The surface that this nanobody covers on its target, a DUF488 domain-containing protein from an uncultured bacterium, draws on loops, strands and helices. It combines a tryptophan and a patch of leucine and isoleucine side chains with several charged residues.

Target sequence: MLRSKCILSEKEESDWLRVSIMSRHTLKDWKTPDKRITPELYDSHLTEFAPLPAMVWKYYRDEIDFETYKAEYLEHLKENVKEKVIDLISLAMKIDITLLCIEESPEFCHRKILAEYAHELAQELMVGMKVEIR

Starting nanobody sequence: QVQLQESGGGLVEAGGSLRLSCLGSGLFSSLYAVGWFRQAPGKEREFVASINSGGSGTNYADSVKGRFTISRDNAKNTVYLQMSSLKPEDTAVYYCAGVDLYTGVVWGQGTQVTVSS

Co-folded model of the target and the binder:
């Protein structure tokens, strides 16, 4: 099963494997560690699933809106990350995986975009992967 | 390829202790995490505990919290499950599993734990 939730939410036994897909575990300077993000919160940090730094920067500066950000991130997934998303789907059929990022709500977070893309791709591959987005 | 081998299972009285070992070979250190699972007769395999490659990220099933401790020794390519205050309901075959995106999931053959009342 593939899940998503905020990295700062309470850990649950059903969360394992816990995968951070954040572009960074730092503050906005990309250098200072974010004290809220400790190694105990995740099993692996897989930046290959994260939005590219330039994309994150444009969104944070209000240079692009969320719909543009979503379209760019989704295109990046399809063009550059698709094979690894297939590997993620394959793994999610064998164990539960929880994708983590910092946003409290999924509505404006790349974790929802990735989980939905993975779900659609799984359906195209005729794989019955279950998805739960929080 | 990674291979896993469990050891340390056996018969123990209720309230007793037992230490399971999961010895890894191959690219064991590259796994994202190692977990312990168990399966009692007629039941589905269930999660027990997990530890990430760094050793600081641990998770436990609610049924074992405070009684079981997972740890690892990367120099020996080994993950341990220290079981204490054992109950008859802990009776199962215990499996270790290693996980990463490339390997997928690799399972050991299992080790039997039997807790007598």
């Amino acid at each position: 099963m593939l899940r998503s939730k905020c990295i700062l939410s309470e850990k649950e036994e059903s969360d394992w494997l816990r995968v951070s897909i954040m572009s960074r575990h730092t503050l906005k300077d990309w250098k200072t560690p974010d004290k809220r993000i400790t190694p105990e919160l995740y099993d692996s940090h897989l930046t290959e699933f994260a939005p590219l730094p330039a994309m994150v920067w444009k969104y944070y500066r209000d240079e692009i809106d969320f719909e543009t950000y979503k379209a760019e991130y989704l295109e990046h997934l399809k063009e550059n990350v698709k094979e690894k998303v297939i590997d993620l789907i394959s793994l999610a059929m064998k164990i539960d995986i929880t994708l983590l990022c910092i946003e409290e709500s999924p509505e404006f977070c790349h974790r929802k975009i990735l989980a939905e893309y993975a779900h659609e791709l799984a359906q195209e591959l005729m794989v019955g992967m279950k998805v739960e987005i929080r | 390829q990674v291979q896993l081998q469990e050891s340390g299972g056996g018969l123990v009285e209720a309230g007793g202790s037992l230490r399971l070992s999961c010895l890894g070979s191959g690219l064991f250190s590259s796994l994202y995490a190692v977990g312990w699972f168990r399966q009692a007769p007629g039941k589905e395999r269930e999660f027990v505990a997990s530890i990430n490659s760094g050793g600081s990220g641990t998770n436990y099933a609610d049924s074992v919290k405070g009684r079981f401790t997972i740890s690892r020794d990367n120099a020996k390519n080994t993950v341990y499950l220290q079981m204490s205050s054992l109950k008859p309901e802990d009776t199962a075959v215990y499996y270790c599993a290693g996980v990463d995106l490339y390997t997928g999931v690799v399972w050991g053959q299992g080790t039997q734990v039997t807790v007598s009342s």

Everything said here about structures and binding comes from computational prediction, with nothing measured. Residues are numbered sequentially along each chain, without an antibody numbering scheme. Each variant places one binder mutation in the parent sequence, meaning the best design so far.

## Variant 1: G35L

Binder G35, in CDR1, only grazes target W16. What happens when G35L gives it a hydrophobic side chain?

Prediction: The mutation is predicted to impair binding severely and is dropped. No reliable binding mode emerges, so contacts cannot explain the result. Leucine may be hard to accommodate in this particular sequence.

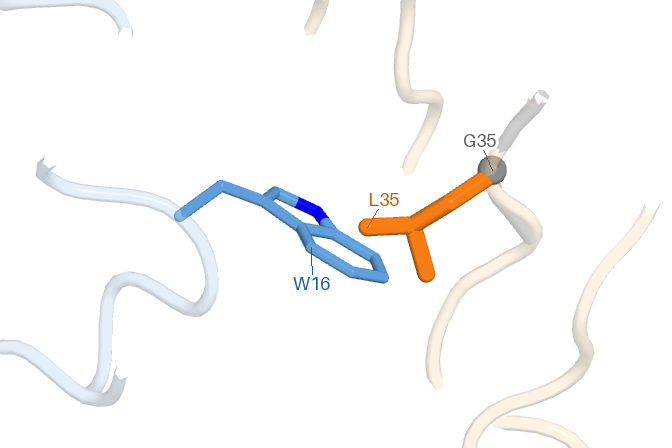
G35L is overlaid on the parent's pose near target W16, with the old side chain gray, the new one orange and target residues blue. Here and below, any dashes link polar atoms that lie close in one sampled model; the text follows the consensus of the predictions, so the two can differ.

## Variant 2: Y102N

In CDR3, binder Y102 has no consistent contact with the target. Does exchanging its ring for a small amide, Y102N, matter?

Prediction: Y102N is predicted to improve binding and enters the parent sequence. N102 merely brushes target K84, while binder N59 gains a hydrogen bond to the backbone of target E12. The benefit is probably indirect, perhaps a change in how the nanobody settles.

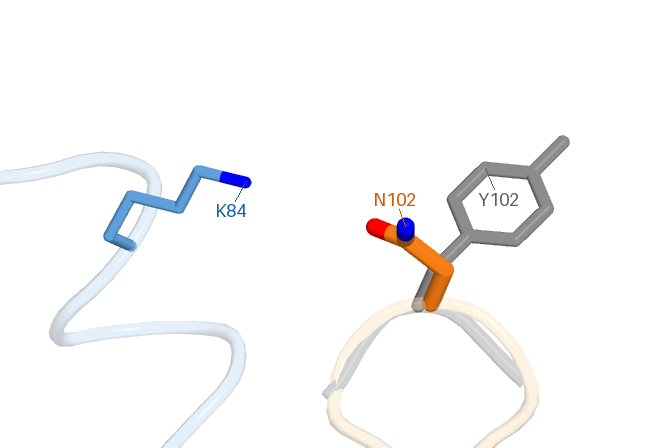
Y102N is shown with target K84.

## Variant 3: A33P

Binder A33, in CDR1, rests against target W16 and D43. How does the more rigid A33P fare?

Prediction: Proline is predicted to diminish binding sharply, so alanine stays. The complex can no longer be modelled with confidence. Proline restricts the backbone and removes its amide hydrogen, either of which could distort this part of CDR1.

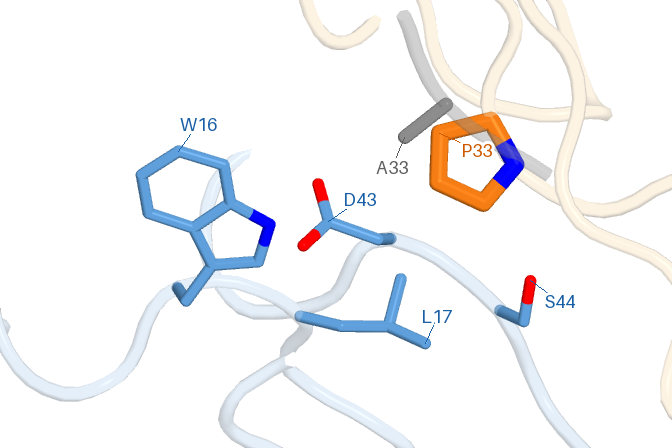
A33P is shown among target W16, L17, D43 and S44.

## Variant 4: Y32V

The ring of binder Y32, also in CDR1, lies against target L17, S44 and L46. What follows when Y32V shrinks it?

Prediction: The smaller residue is predicted to boost binding and is carried forward with Y102N. V32 still meets target L17 and S44, and binder S56 now reaches target E40. Binder S50 loses its hydrogen bond to target W16, and binder L101 leaves target F49 and D87. Less bulk may permit a better overall fit despite these losses.

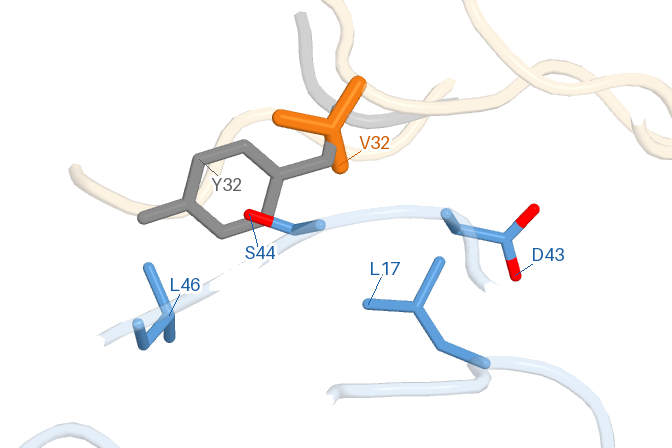
Y32V appears beside target L17, D43, S44 and L46.

## Variant 5: G35L

The parent sequence now carries Y32V and Y102N, and binder G35 still only skims target W16. What does G35L do here?

Prediction: This time it is predicted to improve binding greatly, and it joins the parent sequence. L35 nestles against target W16 and I95, and binder F37 also reaches I95. Binder A33 and S50 lose contact with target W16, as does binder V32 with target L17.

Leucine plausibly completes a hydrophobic cluster. Its opposite effect in the starting sequence shows how much background matters. Room freed by Y32V is one possible explanation, but that mutation's role is not separated from that of Y102N.

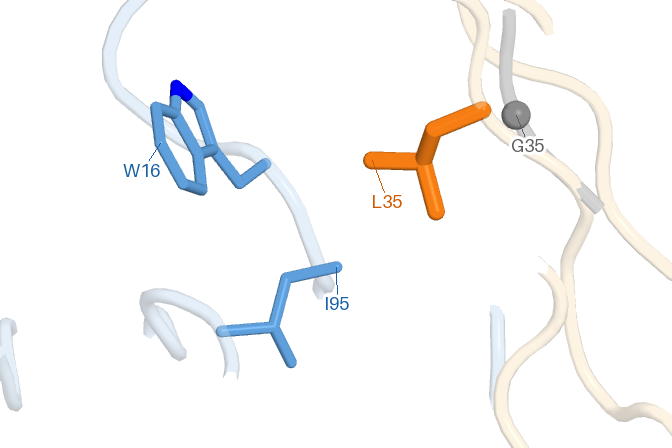
G35L is shown with target W16 and I95.

## Variant 6: G104N

Binder G104, in CDR3, makes glancing contact with target L91 and K94. What comes of adding a polar side chain through G104N?

Prediction: G104N is predicted to impair binding heavily and is set aside. The nanobody finds no dependable placement. The loop may need glycine's small size or backbone freedom.

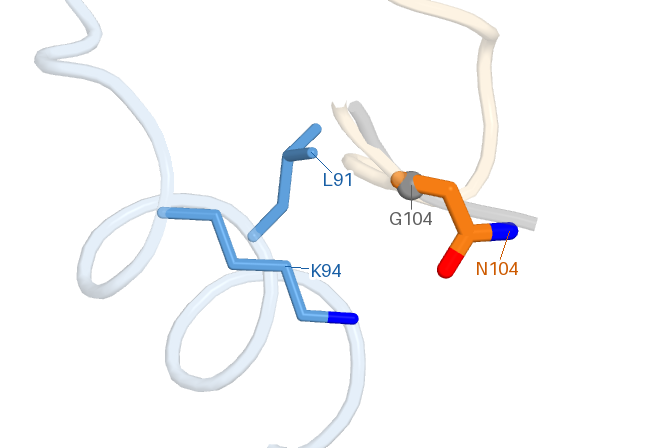
G104N is overlaid on the parent's pose near target L91 and K94.

## Variant 7: V99R

Binder V99, in CDR3, sits against target L17, L91 and I95. How does the long, positively charged side chain of V99R compare?

Prediction: Arginine is predicted to diminish binding greatly, and valine remains. The modelled complex is too uncertain to assign contacts. A likely cost is stripping water from a charge among hydrophobic side chains that cannot compensate.

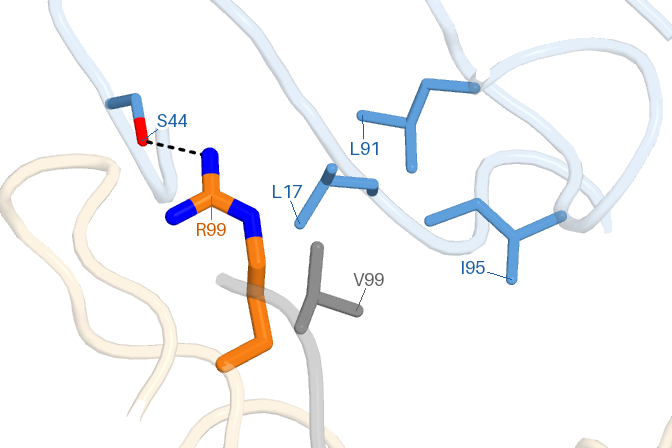
V99R appears with target L17, S44, L91 and I95.

## Variant 8: I51L

In CDR2, binder I51 has only marginal contact with target D43. Does I51L, which moves a branch in the side chain, make a difference?

Prediction: The swap is predicted to impair binding severely and is not kept. No convincing complex forms, and the old contact does not explain why. This position usually faces the nanobody's core, so its shape may support CDR2.

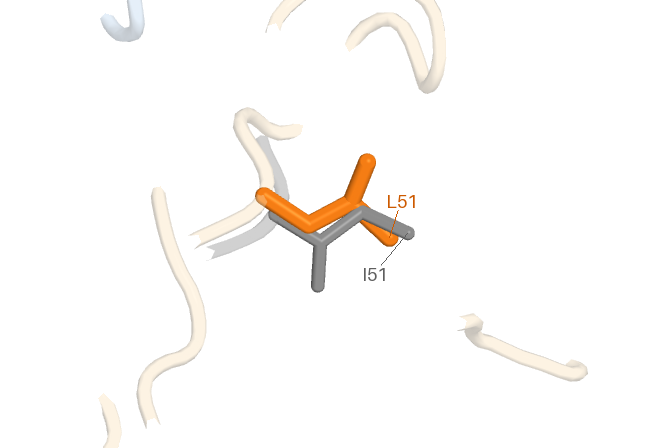
I51L is overlaid on the parent's pose, with no target residue close enough to draw.

## Variant 9: G57R

Binder G57, in CDR2, lightly touches target K11 and E40. What does G57R do near these opposite charges?

Prediction: G57R is predicted to diminish binding steeply, leaving the parent sequence unchanged. Its position on the target is uncertain. The turn may depend on glycine, whatever attraction target E40 might offer.

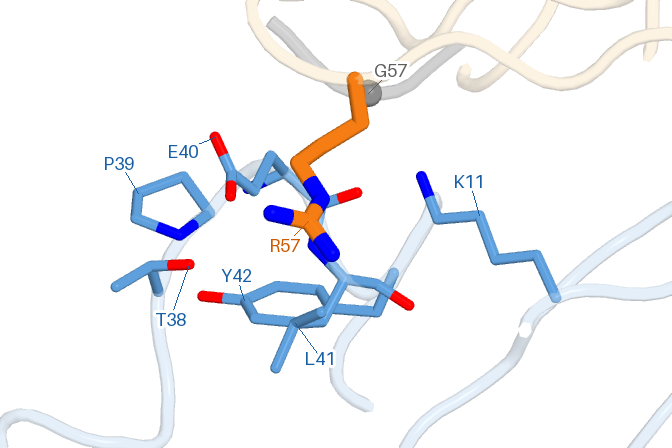
G57R is overlaid on the parent's pose near target K11 and the stretch from T38 to Y42.

## Variant 10: V99K

Binder V99 still contacts target L17, L91 and I95. What is the effect of V99K, with its flexible chain and terminal amine?

Prediction: Like arginine, lysine is predicted to impair binding greatly and is discarded. Again there is no trustworthy binding mode. Together, the two suggest that this hydrophobic patch suits a compact, uncharged residue.

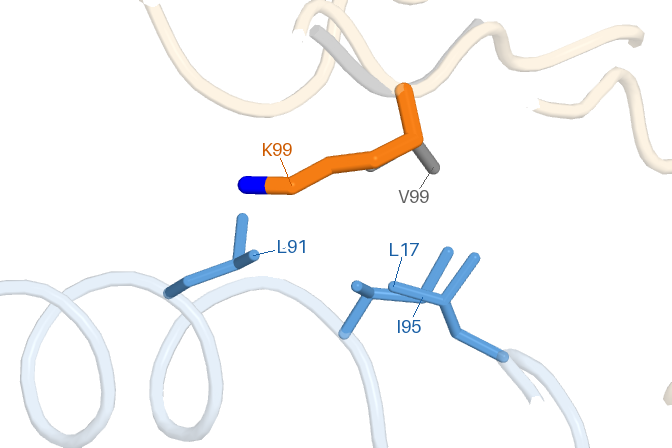
V99K is overlaid on the parent's pose beside target L17, L91 and I95.

## Variant 11: L101F

Binder L101, in CDR3, now leans on target L46. How does an aromatic ring, L101F, perform there?

Prediction: Binding is predicted to stay about the same, so leucine is retained. F101 touches target L17, S44 and L91 as well as L46. The site appears to accept a larger hydrophobic group, though wider contact brings no clear gain.

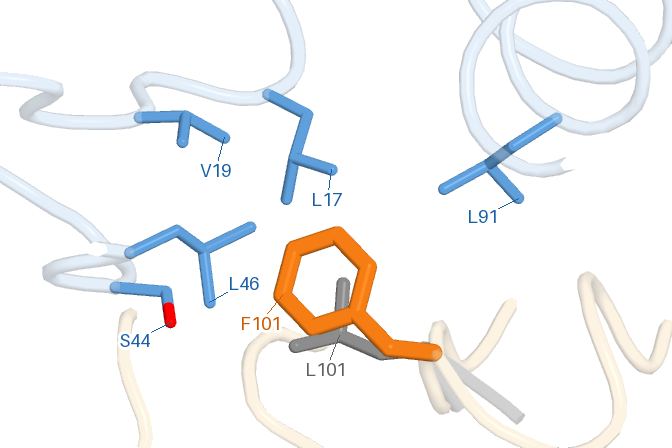
L101F is shown among target L17, V19, S44, L46 and L91.

## Variant 12: L101E

What if binder L101, next to target L46, takes on a negative charge through L101E?

Prediction: Glutamate is predicted to diminish binding drastically and is rejected. No well-defined complex results. Since leucine and phenylalanine both serve, the likely problem is a carboxylate facing a nonpolar surface.

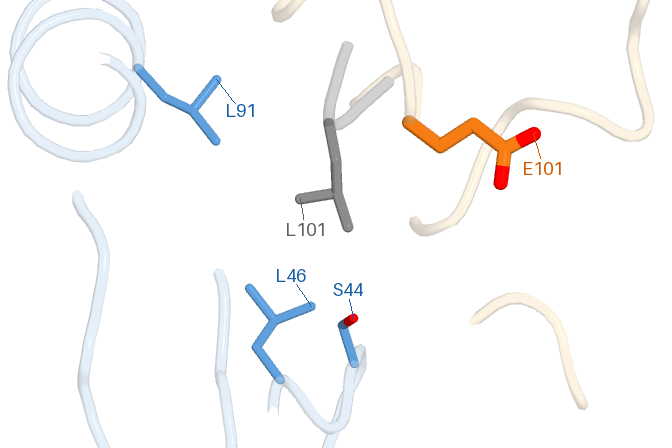
L101E is overlaid on the parent's pose near target S44, L46 and L91.

## Variant 13: V105F

Binder V105, in CDR3, lies against target K94 and I95. How does this spot respond to the larger hydrophobic side chain of V105F?

Prediction: The mutation is predicted to impair binding strongly, and valine stays. The nanobody cannot be placed reliably. The ring may be too large for the space that valine fills.

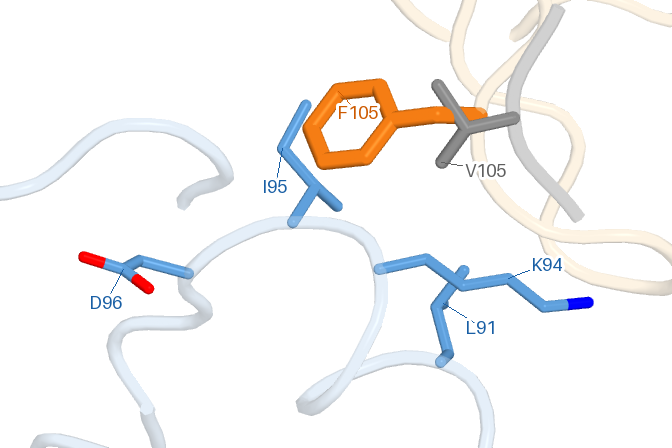
V105F is overlaid on the parent's pose beside target L91, K94, I95 and D96.

## Variant 14: N59H

Binder N59, in CDR2, touches target K11 and hydrogen bonds to the backbone of target E12. What changes with N59H?

Prediction: Predicted binding is essentially unchanged, and the parent sequence keeps asparagine. H59 contacts target K11, W16 and R18 and hydrogen bonds to the W16 backbone. One backbone bond seems to substitute for another.

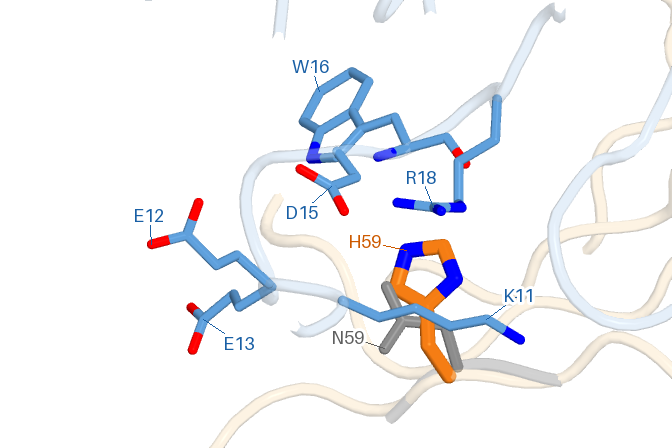
N59H appears with target residues including K11, E12, W16 and R18.

## Variant 15: N52K

Binder N52, in CDR2, hydrogen bonds to the backbones of target P39 and Y42 and rests against target D43. What does N52K do beside that acidic residue?

Prediction: Lysine is predicted to diminish binding greatly and is not adopted. K52 forms a salt bridge with target D43 and a hydrogen bond to the backbone of target W16, but the nanobody shifts. Binder G55 and S56 gain hydrogen bonds, while binder V32, A33 and L35 lose their contacts with target S44, D43 and I95, respectively. The new bonds apparently cannot repay the loss of the original fit.

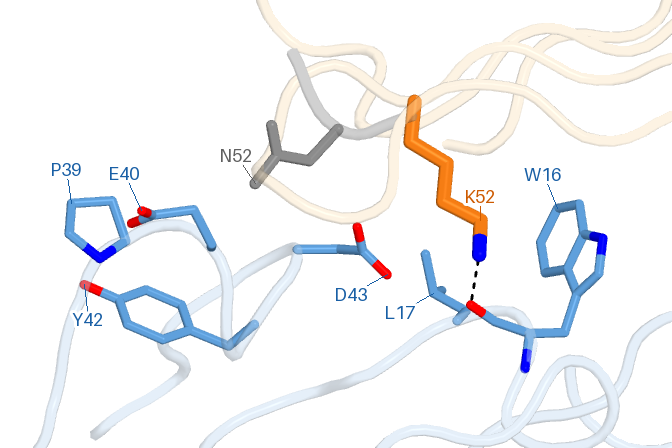
N52K is shown with target residues including W16, P39, Y42 and D43.

## Variant 16: G104L

Binder G104 just reaches target L91 and K94. How does a nonpolar replacement, G104L, fare?

Prediction: G104L is predicted to impair binding severely, so glycine remains. L104 makes no lasting target contact, and binder V99 loses touch with target L17. With asparagine and leucine both disfavored, the loop probably depends on glycine's size or flexibility.

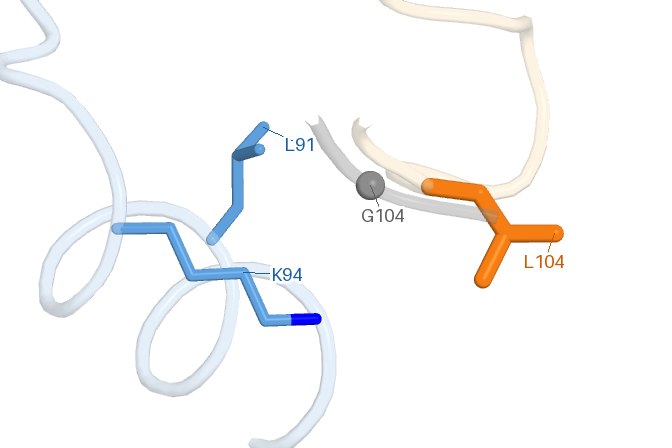
G104L is shown with target L91 and K94.

## Variant 17: G57N

Binder G57 has only faint contact with target K11 and E40. What happens with the neutral amide of G57N?

Prediction: Asparagine is predicted to diminish binding sharply and is left out. N57 hydrogen bonds to target K11 and D43 and touches target E40 and Y42. Its neighbors gain bonds too, but binder N52 loses its bond to target P39, and binder A33 and S56 part from target D43 and E40, respectively. As with arginine, a side chain here may disturb the CDR2 turn.

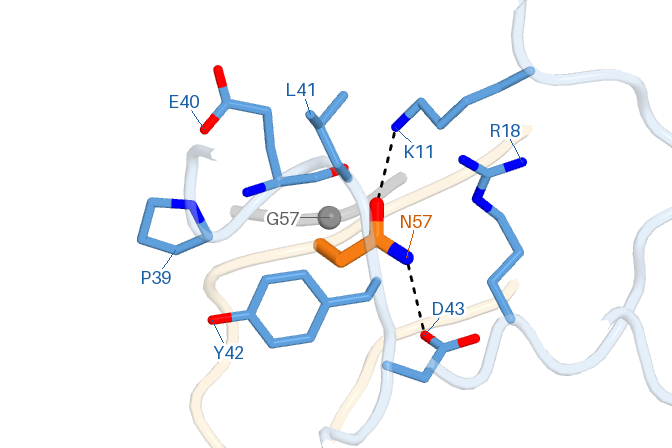
G57N appears with target residues including K11, P39, E40, Y42 and D43.

## The resulting design

The best design combines Y32V, G35L and Y102N. Together they are predicted to boost binding greatly over the start, and the interface is modelled with confidence.

Final nanobody sequence: QVQLQESGGGLVEAGGSLRLSCLGSGLFSSLVAVLWFRQAPGKEREFVASINSGGSGTNYADSVKGRFTISRDNAKNTVYLQMSSLKPEDTAVYYCAGVDLNTGVVWGQGTQVTVSS

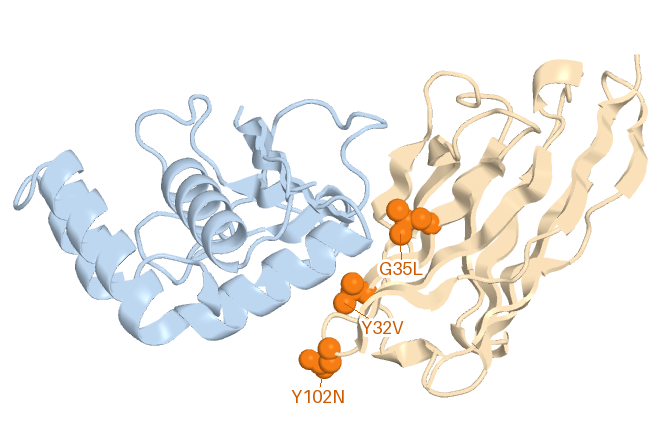
The whole final complex shows the target in pale blue and the binder in pale orange, with the side chains changed by Y32V, G35L and Y102N as orange spheres.

## What this target wants

The predictions favor a well-fitted hydrophobic center. Binder L35, F37 and F47 gather around target W16, while binder L35, F37, V99 and V105 meet target I95. Leucine at binder position 35 is favored in the background containing the smaller V32 and N102. Compact valines suit positions 99 and 105, whereas 101 accepts leucine or phenylalanine against target L46.

Around that center, the predictions favor neutral polar side chains that bond to the target's backbone: asparagine at binder position 52, and asparagine or histidine at 59. They also favor keeping binder A33, I51, G57 and G104, probably to preserve loop shape.

The changes to avoid are charges at binder positions 99 and 101, a bulky ring at 105, proline at 33 and lysine at 52. On this surface, extra hydrogen bonds or a salt bridge can accompany much weaker predicted binding when they displace existing contacts.